Scientist: How does a nanobody grip a surface where greasy side chains lie among charged ones and exposed backbone? Our target is the metal-dependent hydrolase YfiT from Priestia: METTIVKLNEWVVKLPKKLEVLSEAEASNRPAPKKWSPKEIVGHLCDSAIHNLQRFINVQHEKNPCVLTPYKQDEWVELQHYQDTSMKEVVALWRSLNKQIASVLLHIPIEKHMYQFELGDGKFVSLQWLAKDYIAHLEHHIKQIDAQMPLGGKEDEKRT

The starting nanobody, numbered sequentially rather than by an antibody scheme, is: QVQLQESGGGLVQPGGSLRLSCAASGFTFSDADMSWVRQAPGKGLEVVSDIDYDEGKGYYADSVRGRFTISRDNAKNTLYLQMNSLKPEDTAVYYCAKPVPLSEGNGYTYRGPGTQVTVSS

Folding the sequences together gives this model.
Amino acid sequence: METTIVKLNEWVVKLPKKLEVLSEAEASNRPAPKKWSPKEIVGHLCDSAIHNLQRFINVQHEKNPCVLTPYKQDEWVELQHYQDTSMKEVVALWRSLNKQIASVLLHIPIEKHMYQFELGDGKFVSLQWLAKDYIAHLEHHIKQIDAQMPLGGKEDEKRT
Amino acid sequence: QVQLQESGGGLVQPGGSLRLSCAASGFTFSDADMSWVRQAPGKGLEVVSDIDYDEGKGYYADSVRGRFTISRDNAKNTLYLQMNSLKPEDTAVYYCAKPVPLSEGNGYTYRGPGTQVTVSS
Repeated sequence: METTIVKLNEWVVKLPKKLEVLSEAEASNRPAPKKWSPKEIVGHLCDSAIHNLQRFINVQHEKNPCVLTPYKQDEWVELQHYQDTSMKEVVALWRSLNKQIASVLLHIPIEKHMYQFELGDGKFVSLQWLAKDYIAHLEHHIKQIDAQMPLGGKEDEKRT
Repeated sequence: QVQLQESGGGLVQPGGSLRLSCAASGFTFSDADMSWVRQAPGKGLEVVSDIDYDEGKGYYADSVRGRFTISRDNAKNTLYLQMNSLKPEDTAVYYCAKPVPLSEGNGYTYRGPGTQVTVSS
């Protein structure tokens, strides 16, 4: 759990800084008709944060196993209208949601770390694993944003 | 195809010890988080212990903390569960499990056929 929280807190600082280099036009640019823009990818990460914040809280007080319900990510991104919102505001939302997730995860007592979710048909995961998977999903989409970033600015030339 | 095969179960007296093994194939074991789960008679599945692939850190349900130790041998593609100070309530079928990341498979979990552990005087 501790490593997951450390990684999340690091991204709460690093991701907004990484995204500062994008203009609104670059942030809103869909690389293909059916592909998300960088702004929509961050918006999807907000939607992921909303659903997972509920999961991390609900498993602690509901009867175990807690049922994990998937959500329709494309419909969520569409109905959130992230393309009509500034990248600055979407990033601010993402940061605030993830600060709250980090706070919730930090306060989960050790005896709850192995509480379980049921996904149907004998599929199950632990709370601590879902938290780790949440970071893996975040990092997956950061790589997706990186692939869409302009190759502006020089590589860091400092000797380090 | 993912294949998991448990072994090492049996009948043991309270206070005794057993070591479970799980032979894994059909995936890159060293890149996978792994779990032990159990099902006691008439009960649902309980996640007993997790081990991560990158740090090898073990996580334990409160009911087994301090008594069970999860470990892995990536060279042998084998997951282990050392069970000490066994109690009658540890009686269950024990399964080796591989959770699939939600981003890859919508929360799919593979498991083996299980091995019976019976703790009885």

Colleague: Its framework meets target Met114, Gln116 and Phe124, while its binding loops, the CDRs, reach the helix carrying target Trp129, Lys132 and Asp133. All structures and outcomes here are computed, with nothing measured. Each step edits the best design so far and is compared with it.

Scientist: Does A97P weaken predicted binding?

Colleague: Yes, it does. Binder Ala97, at the start of CDR3, has no stable contact with the target, yet with proline the complex cannot be placed reliably. Proline may distort the base of the loop, so alanine stays.

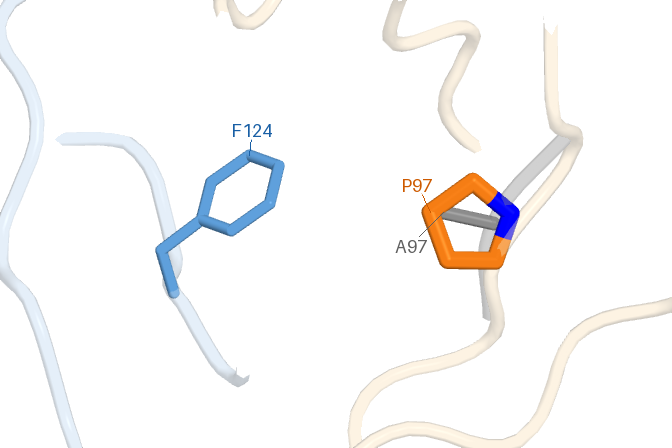
A97P near target Phe124, with the old side chain gray, the new one orange and target residues blue. Here and below, any dashes link polar atoms that lie close in one sampled model; only those that persist from model to model count as bonds in the text.

Scientist: Is the D54K variant expected to bind more strongly?

Colleague: No, about as well. In CDR2, Asp54 forms a salt bridge with target Lys132. Lysine gives that up and sits near the like charge of target Lys7, so the bridge seems dispensable. Asp54 stays.

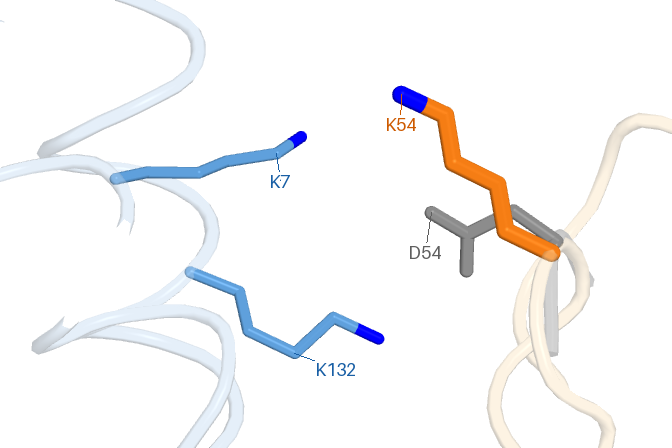
D54K with target Lys7 and Lys132.

Scientist: Tell me if G107P compromises binding.

Colleague: It is predicted to. Gly107 in CDR3 only grazes target Leu119 and Lys123, but proline leaves the binding arrangement uncertain, perhaps because its ring restricts the loop's backbone. Glycine remains.

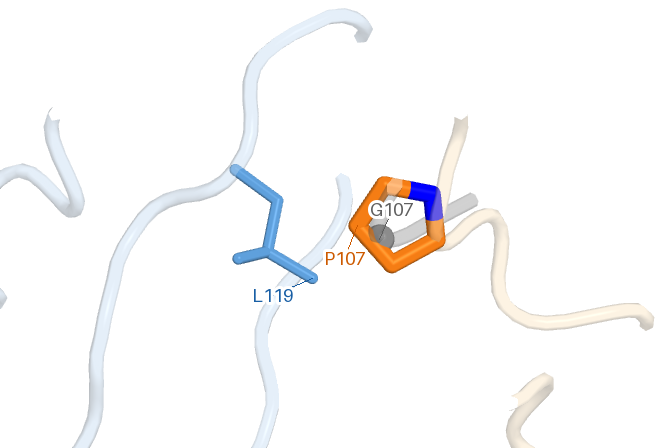
G107P beside target Leu119.

Scientist: How does T109V compare with the best design so far in predicted affinity?

Colleague: It outperforms it by a wide margin and is carried forward. Thr109 in CDR3 hydrogen-bonds to the backbone of target Phe124. Valine instead rests against target Lys123, and binder Leu45 gains contact with target Gly122. A methyl in place of the hydroxyl plausibly suits the lysine's hydrocarbon stem.

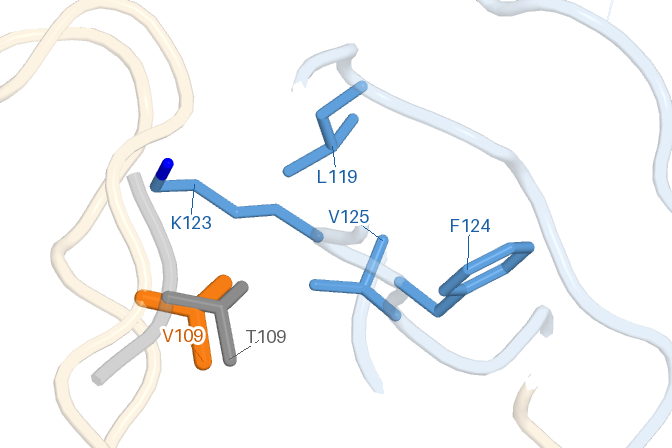
T109V with target Leu119, Lys123, Phe124 and Val125.

Scientist: Does Y53E make this a weaker binder?

Colleague: Yes, weaker in the prediction, so it is dropped. Tyr53 in CDR2 just brushes target Lys132. Glutamate forms a salt bridge there, but binder Asp52 loses its own, and binder Glu55 stops packing against target Thr3. The added acid may simply compete with its neighbours.

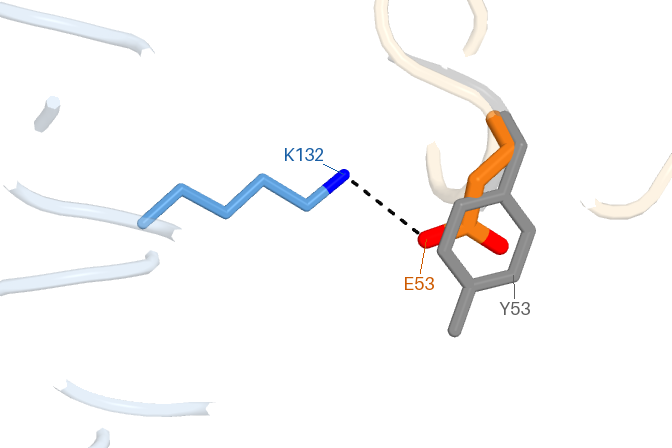
Y53E beside target Lys132.

Scientist: Is the E55A variant a stronger binder?

Colleague: No, it is predicted to be far weaker and is discarded. Glu55 in CDR2 hydrogen-bonds to and lies against target Thr3, while alanine makes no lasting contact. That loss may contribute, though it need not be the cause.

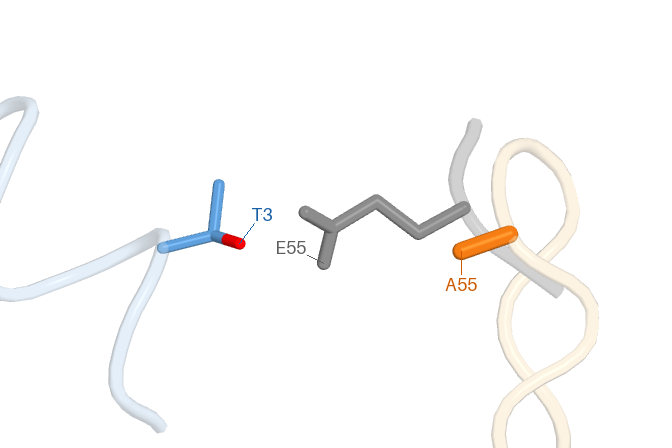
E55A beside target Thr3.

Scientist: Tell me if E55L compromises binding.

Colleague: No, predicted binding is intact. Leucine only skims target Thr3 and its side chain cannot hydrogen-bond, so neither that bond nor the charge looks essential. With nothing gained, binder Glu55 stays.

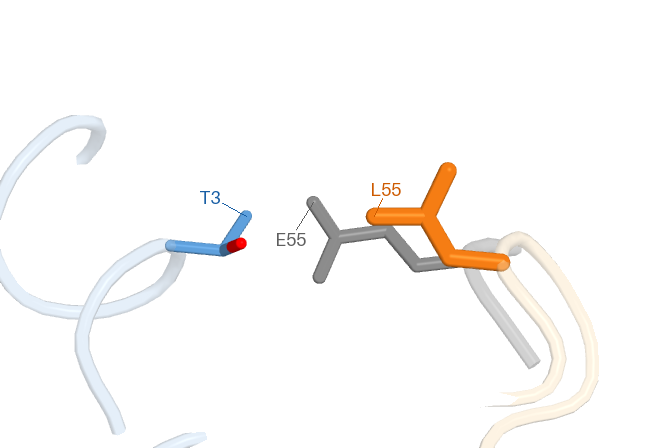
E55L beside target Thr3.

Scientist: I would like to know how Y108N compares in affinity.

Colleague: It is predicted to beat the best design so far, and replaces it. Tyr108 in CDR3 leans on target Lys123, whereas asparagine hydrogen-bonds to it. The small amide seems the better partner, even though binder Asp52 loses its salt bridge to target Lys132.

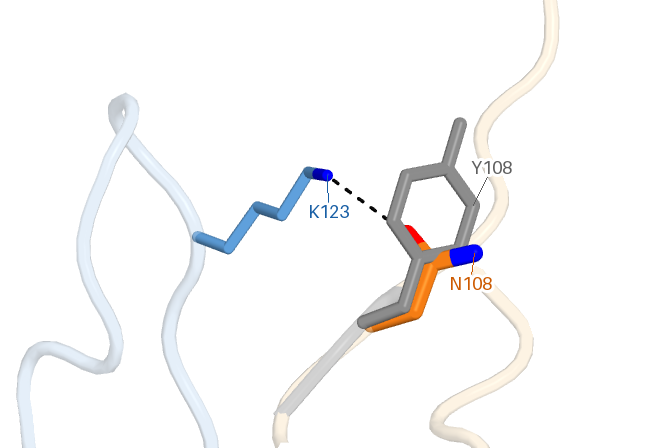
Y108N beside target Lys123.

Scientist: Does Y53G weaken binding?

Colleague: No, modelled binding strengthens, and the edit is kept. Tyrosine and glycine both make only glancing contact with target Lys132, so the contacts don't explain it. Glycine might let CDR2 turn with less strain.

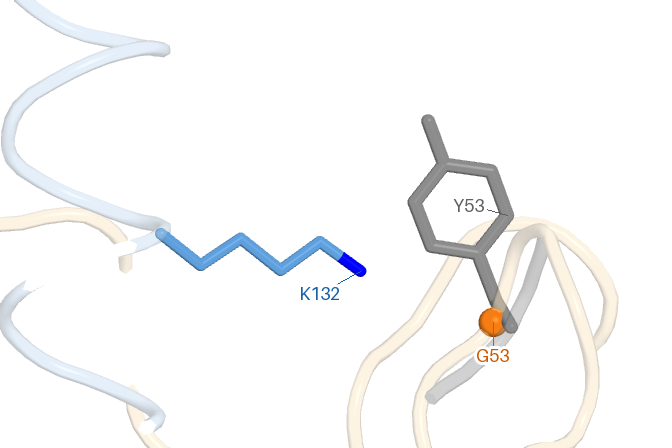
Y53G beside target Lys132.

Scientist: Is the G107Y variant a stronger binder?

Colleague: No, it is expected to bind about as well. Unlike glycine, tyrosine nestles against target Leu68, Leu119, Trp129, Leu130 and Asp133, hydrogen-bonding to the last. Binder Pro101 and Glu104 gain contacts too, but binder Leu102 loses its hold on target Trp129 and Asp133. The exchange apparently cancels out, and glycine stays.

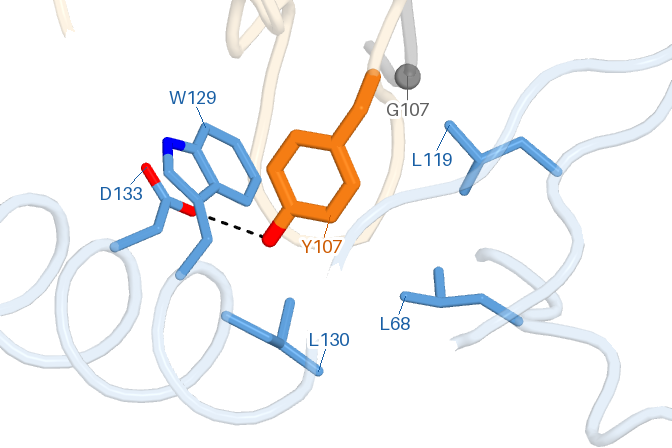
G107Y among target Leu68, Leu119, Trp129, Leu130 and Asp133.

Scientist: Tell me if D54E compromises binding.

Colleague: No, computed binding holds level. The longer acid switches its salt bridge from target Lys132 to target Lys7, while binder Asp52 takes up the vacated lysine. These pairings seem interchangeable, and binder Asp54 remains.

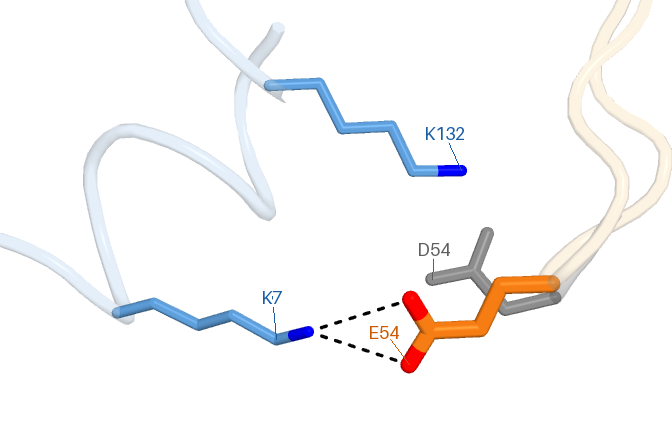
D54E with target Lys7 and Lys132.

Scientist: How does D50L compare in predicted affinity?

Colleague: It falls far short and is dropped. Asp50 in CDR2 hydrogen-bonds to target Ser126 and Gln128, whereas leucine retains only the packing against target Met114. Binder Leu45 and Val47 also lose their backbone hydrogen bonds to target Gln116, suggesting that this polar anchor helps seat the framework.

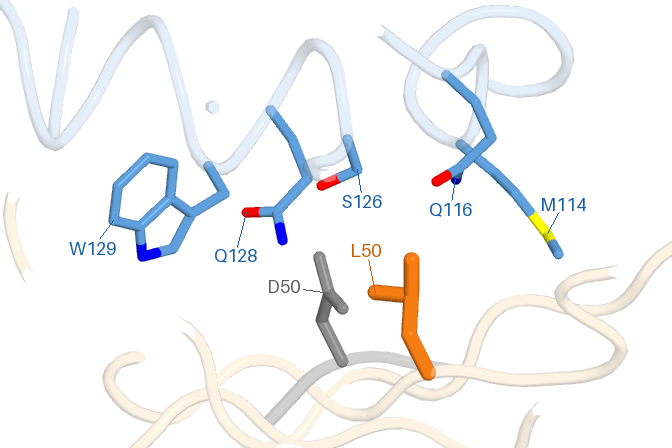
D50L among target Met114, Gln116, Ser126, Gln128 and Trp129.

Scientist: Does G107E make this a weaker binder?

Colleague: Yes, by prediction, so glycine stays. Glutamate likewise hardly reaches target Leu119 and Lys123, and binder Asp52 regains its bridge to target Lys132. The contacts leave the loss unexplained, though a poorly paired charge could be costly.

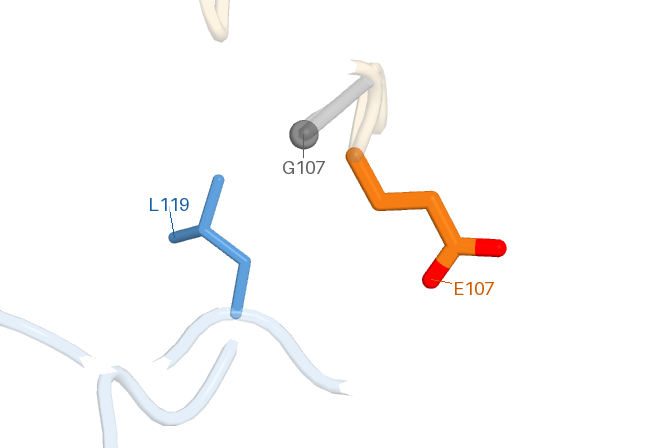
G107E beside target Leu119.

Scientist: Is the E55Q variant predicted to bind more strongly?

Colleague: No, about equally, and it is not kept. Glutamine loses the contacts with target Thr3 just as alanine does, yet without the penalty. Those contacts alone therefore cannot explain alanine's large drop.

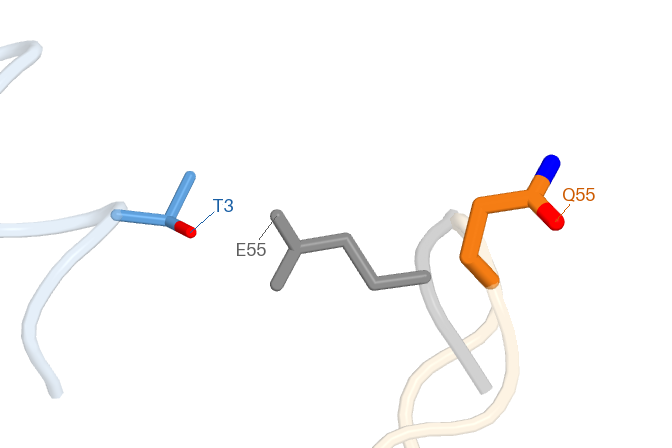
E55Q beside target Thr3.

Scientist: Tell me if P101N compromises predicted binding.

Colleague: Yes, severely. Pro101 in CDR3 lightly touches target Trp129 and Asp133. Asparagine adds a backbone hydrogen bond to the latter, and some contacts appear elsewhere, but binder Leu102 stops packing against that aspartate. Binder Glu55 and Arg65 also lose contacts with target Thr3 and Ile110, respectively. Proline probably holds the loop in shape, and it stays.

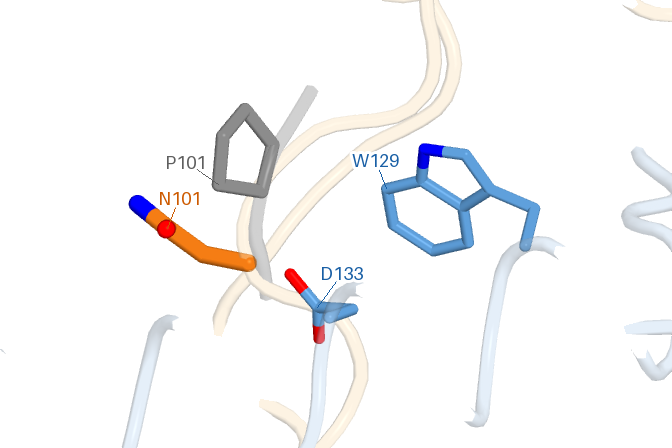
P101N with target Trp129 and Asp133.

Scientist: How does Y59K compare with the best design so far?

Colleague: Its expected affinity is much lower, so it is discarded. Tyr59 in CDR2 lies against target Met114 and Gln128 and hydrogen-bonds to the backbone of target Met1. With lysine, no dependable binding geometry emerges. A flexible, charged chain presumably cannot replace the ring and its hydroxyl.

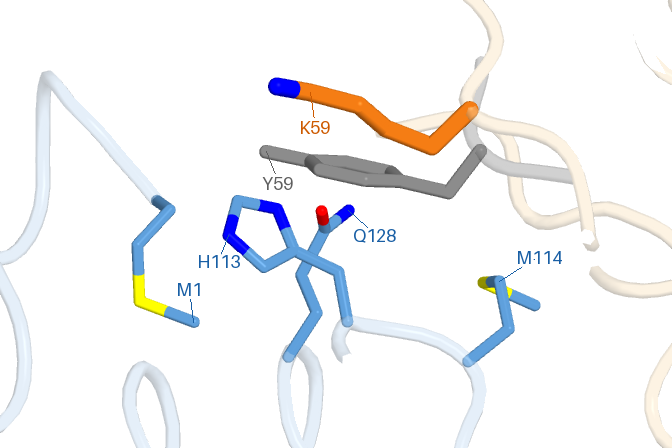
Y59K among target Met1, His113, Met114 and Gln128.

Scientist: Does E55D weaken binding?

Colleague: No, it is predicted to strengthen it, and is carried forward. Aspartate keeps the hydrogen bond to target Thr3 without the packing. Binder Asp52 now packs and pairs with target Lys132, and binder Tyr59 reaches target His113. The shorter acid may let CDR2 settle closer.

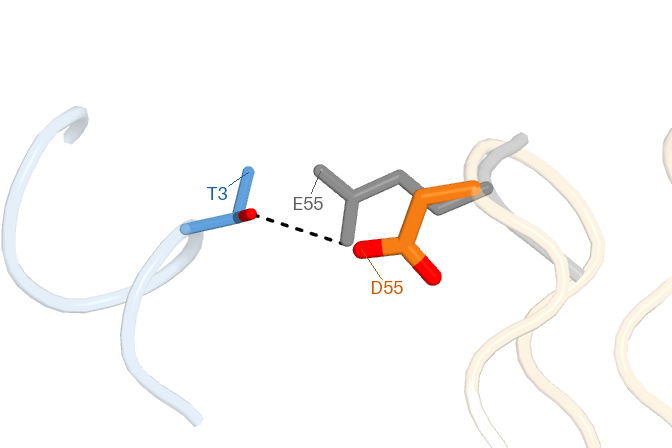
E55D beside target Thr3.

Scientist: Is the D52Y variant a stronger binder?

Colleague: No, it is modelled as weaker, so Asp52 stays in CDR2. Tyrosine covers target Gln128, Trp129 and Lys132 and hydrogen-bonds to the tryptophan's backbone. However, that lysine loses its salt bridges to binder positions 52 and 54, binder Asp50 releases target Gln128, and binder Val47 shifts from target Met114 to Val125. The ring seems to disrupt more than it adds.

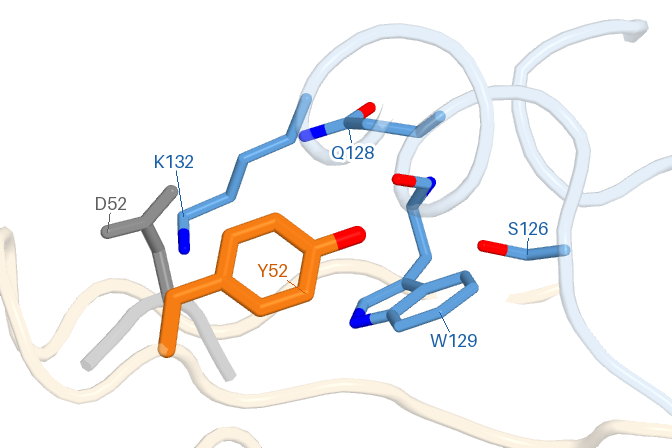
D52Y among target Ser126, Gln128, Trp129 and Lys132.

Scientist: Which design is best overall?

Colleague: Y53G+E55D+Y108N+T109V, which has a confidently modelled interface and is predicted to bind far better than the start: QVQLQESGGGLVQPGGSLRLSCAASGFTFSDADMSWVRQAPGKGLEVVSDIDGDDGKGYYADSVRGRFTISRDNAKNTLYLQMNSLKPEDTAVYYCAKPVPLSEGNGNVYRGPGTQVTVSS

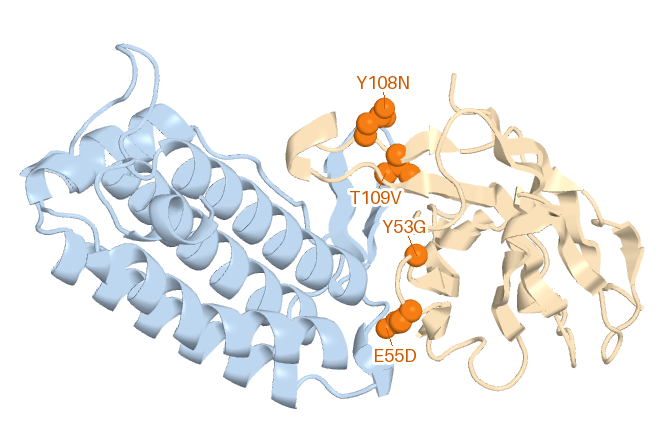
The whole final complex, with the target pale blue, the binder pale orange and side chains that differ from the start as orange spheres.

Scientist: What does this target want from a binder?

Colleague: The predictions favor binder Val109 and Asn108 around target Lys123, one packing and one hydrogen-bonding. In CDR2 they favor Asp50 facing target Ser126 and Gln128, Asp52 pairing with target Lys132, and aromatic Tyr59 against target Met114, with glycine at binder position 53 and a short acid at 55. Binder position 54 tolerates either charge.

Binder Leu45 and Val47 cover target Phe124, and binder Asp33, Pro99 and Leu102 surround target Trp129, though no edit tests them. Within the binder, the predictions argue against proline at 97 or 107, glutamate at 53 or 107, alanine at 55, lysine at 59, trading Pro101 for asparagine, and putting bulky uncharged side chains in place of the acids at 50 and 52.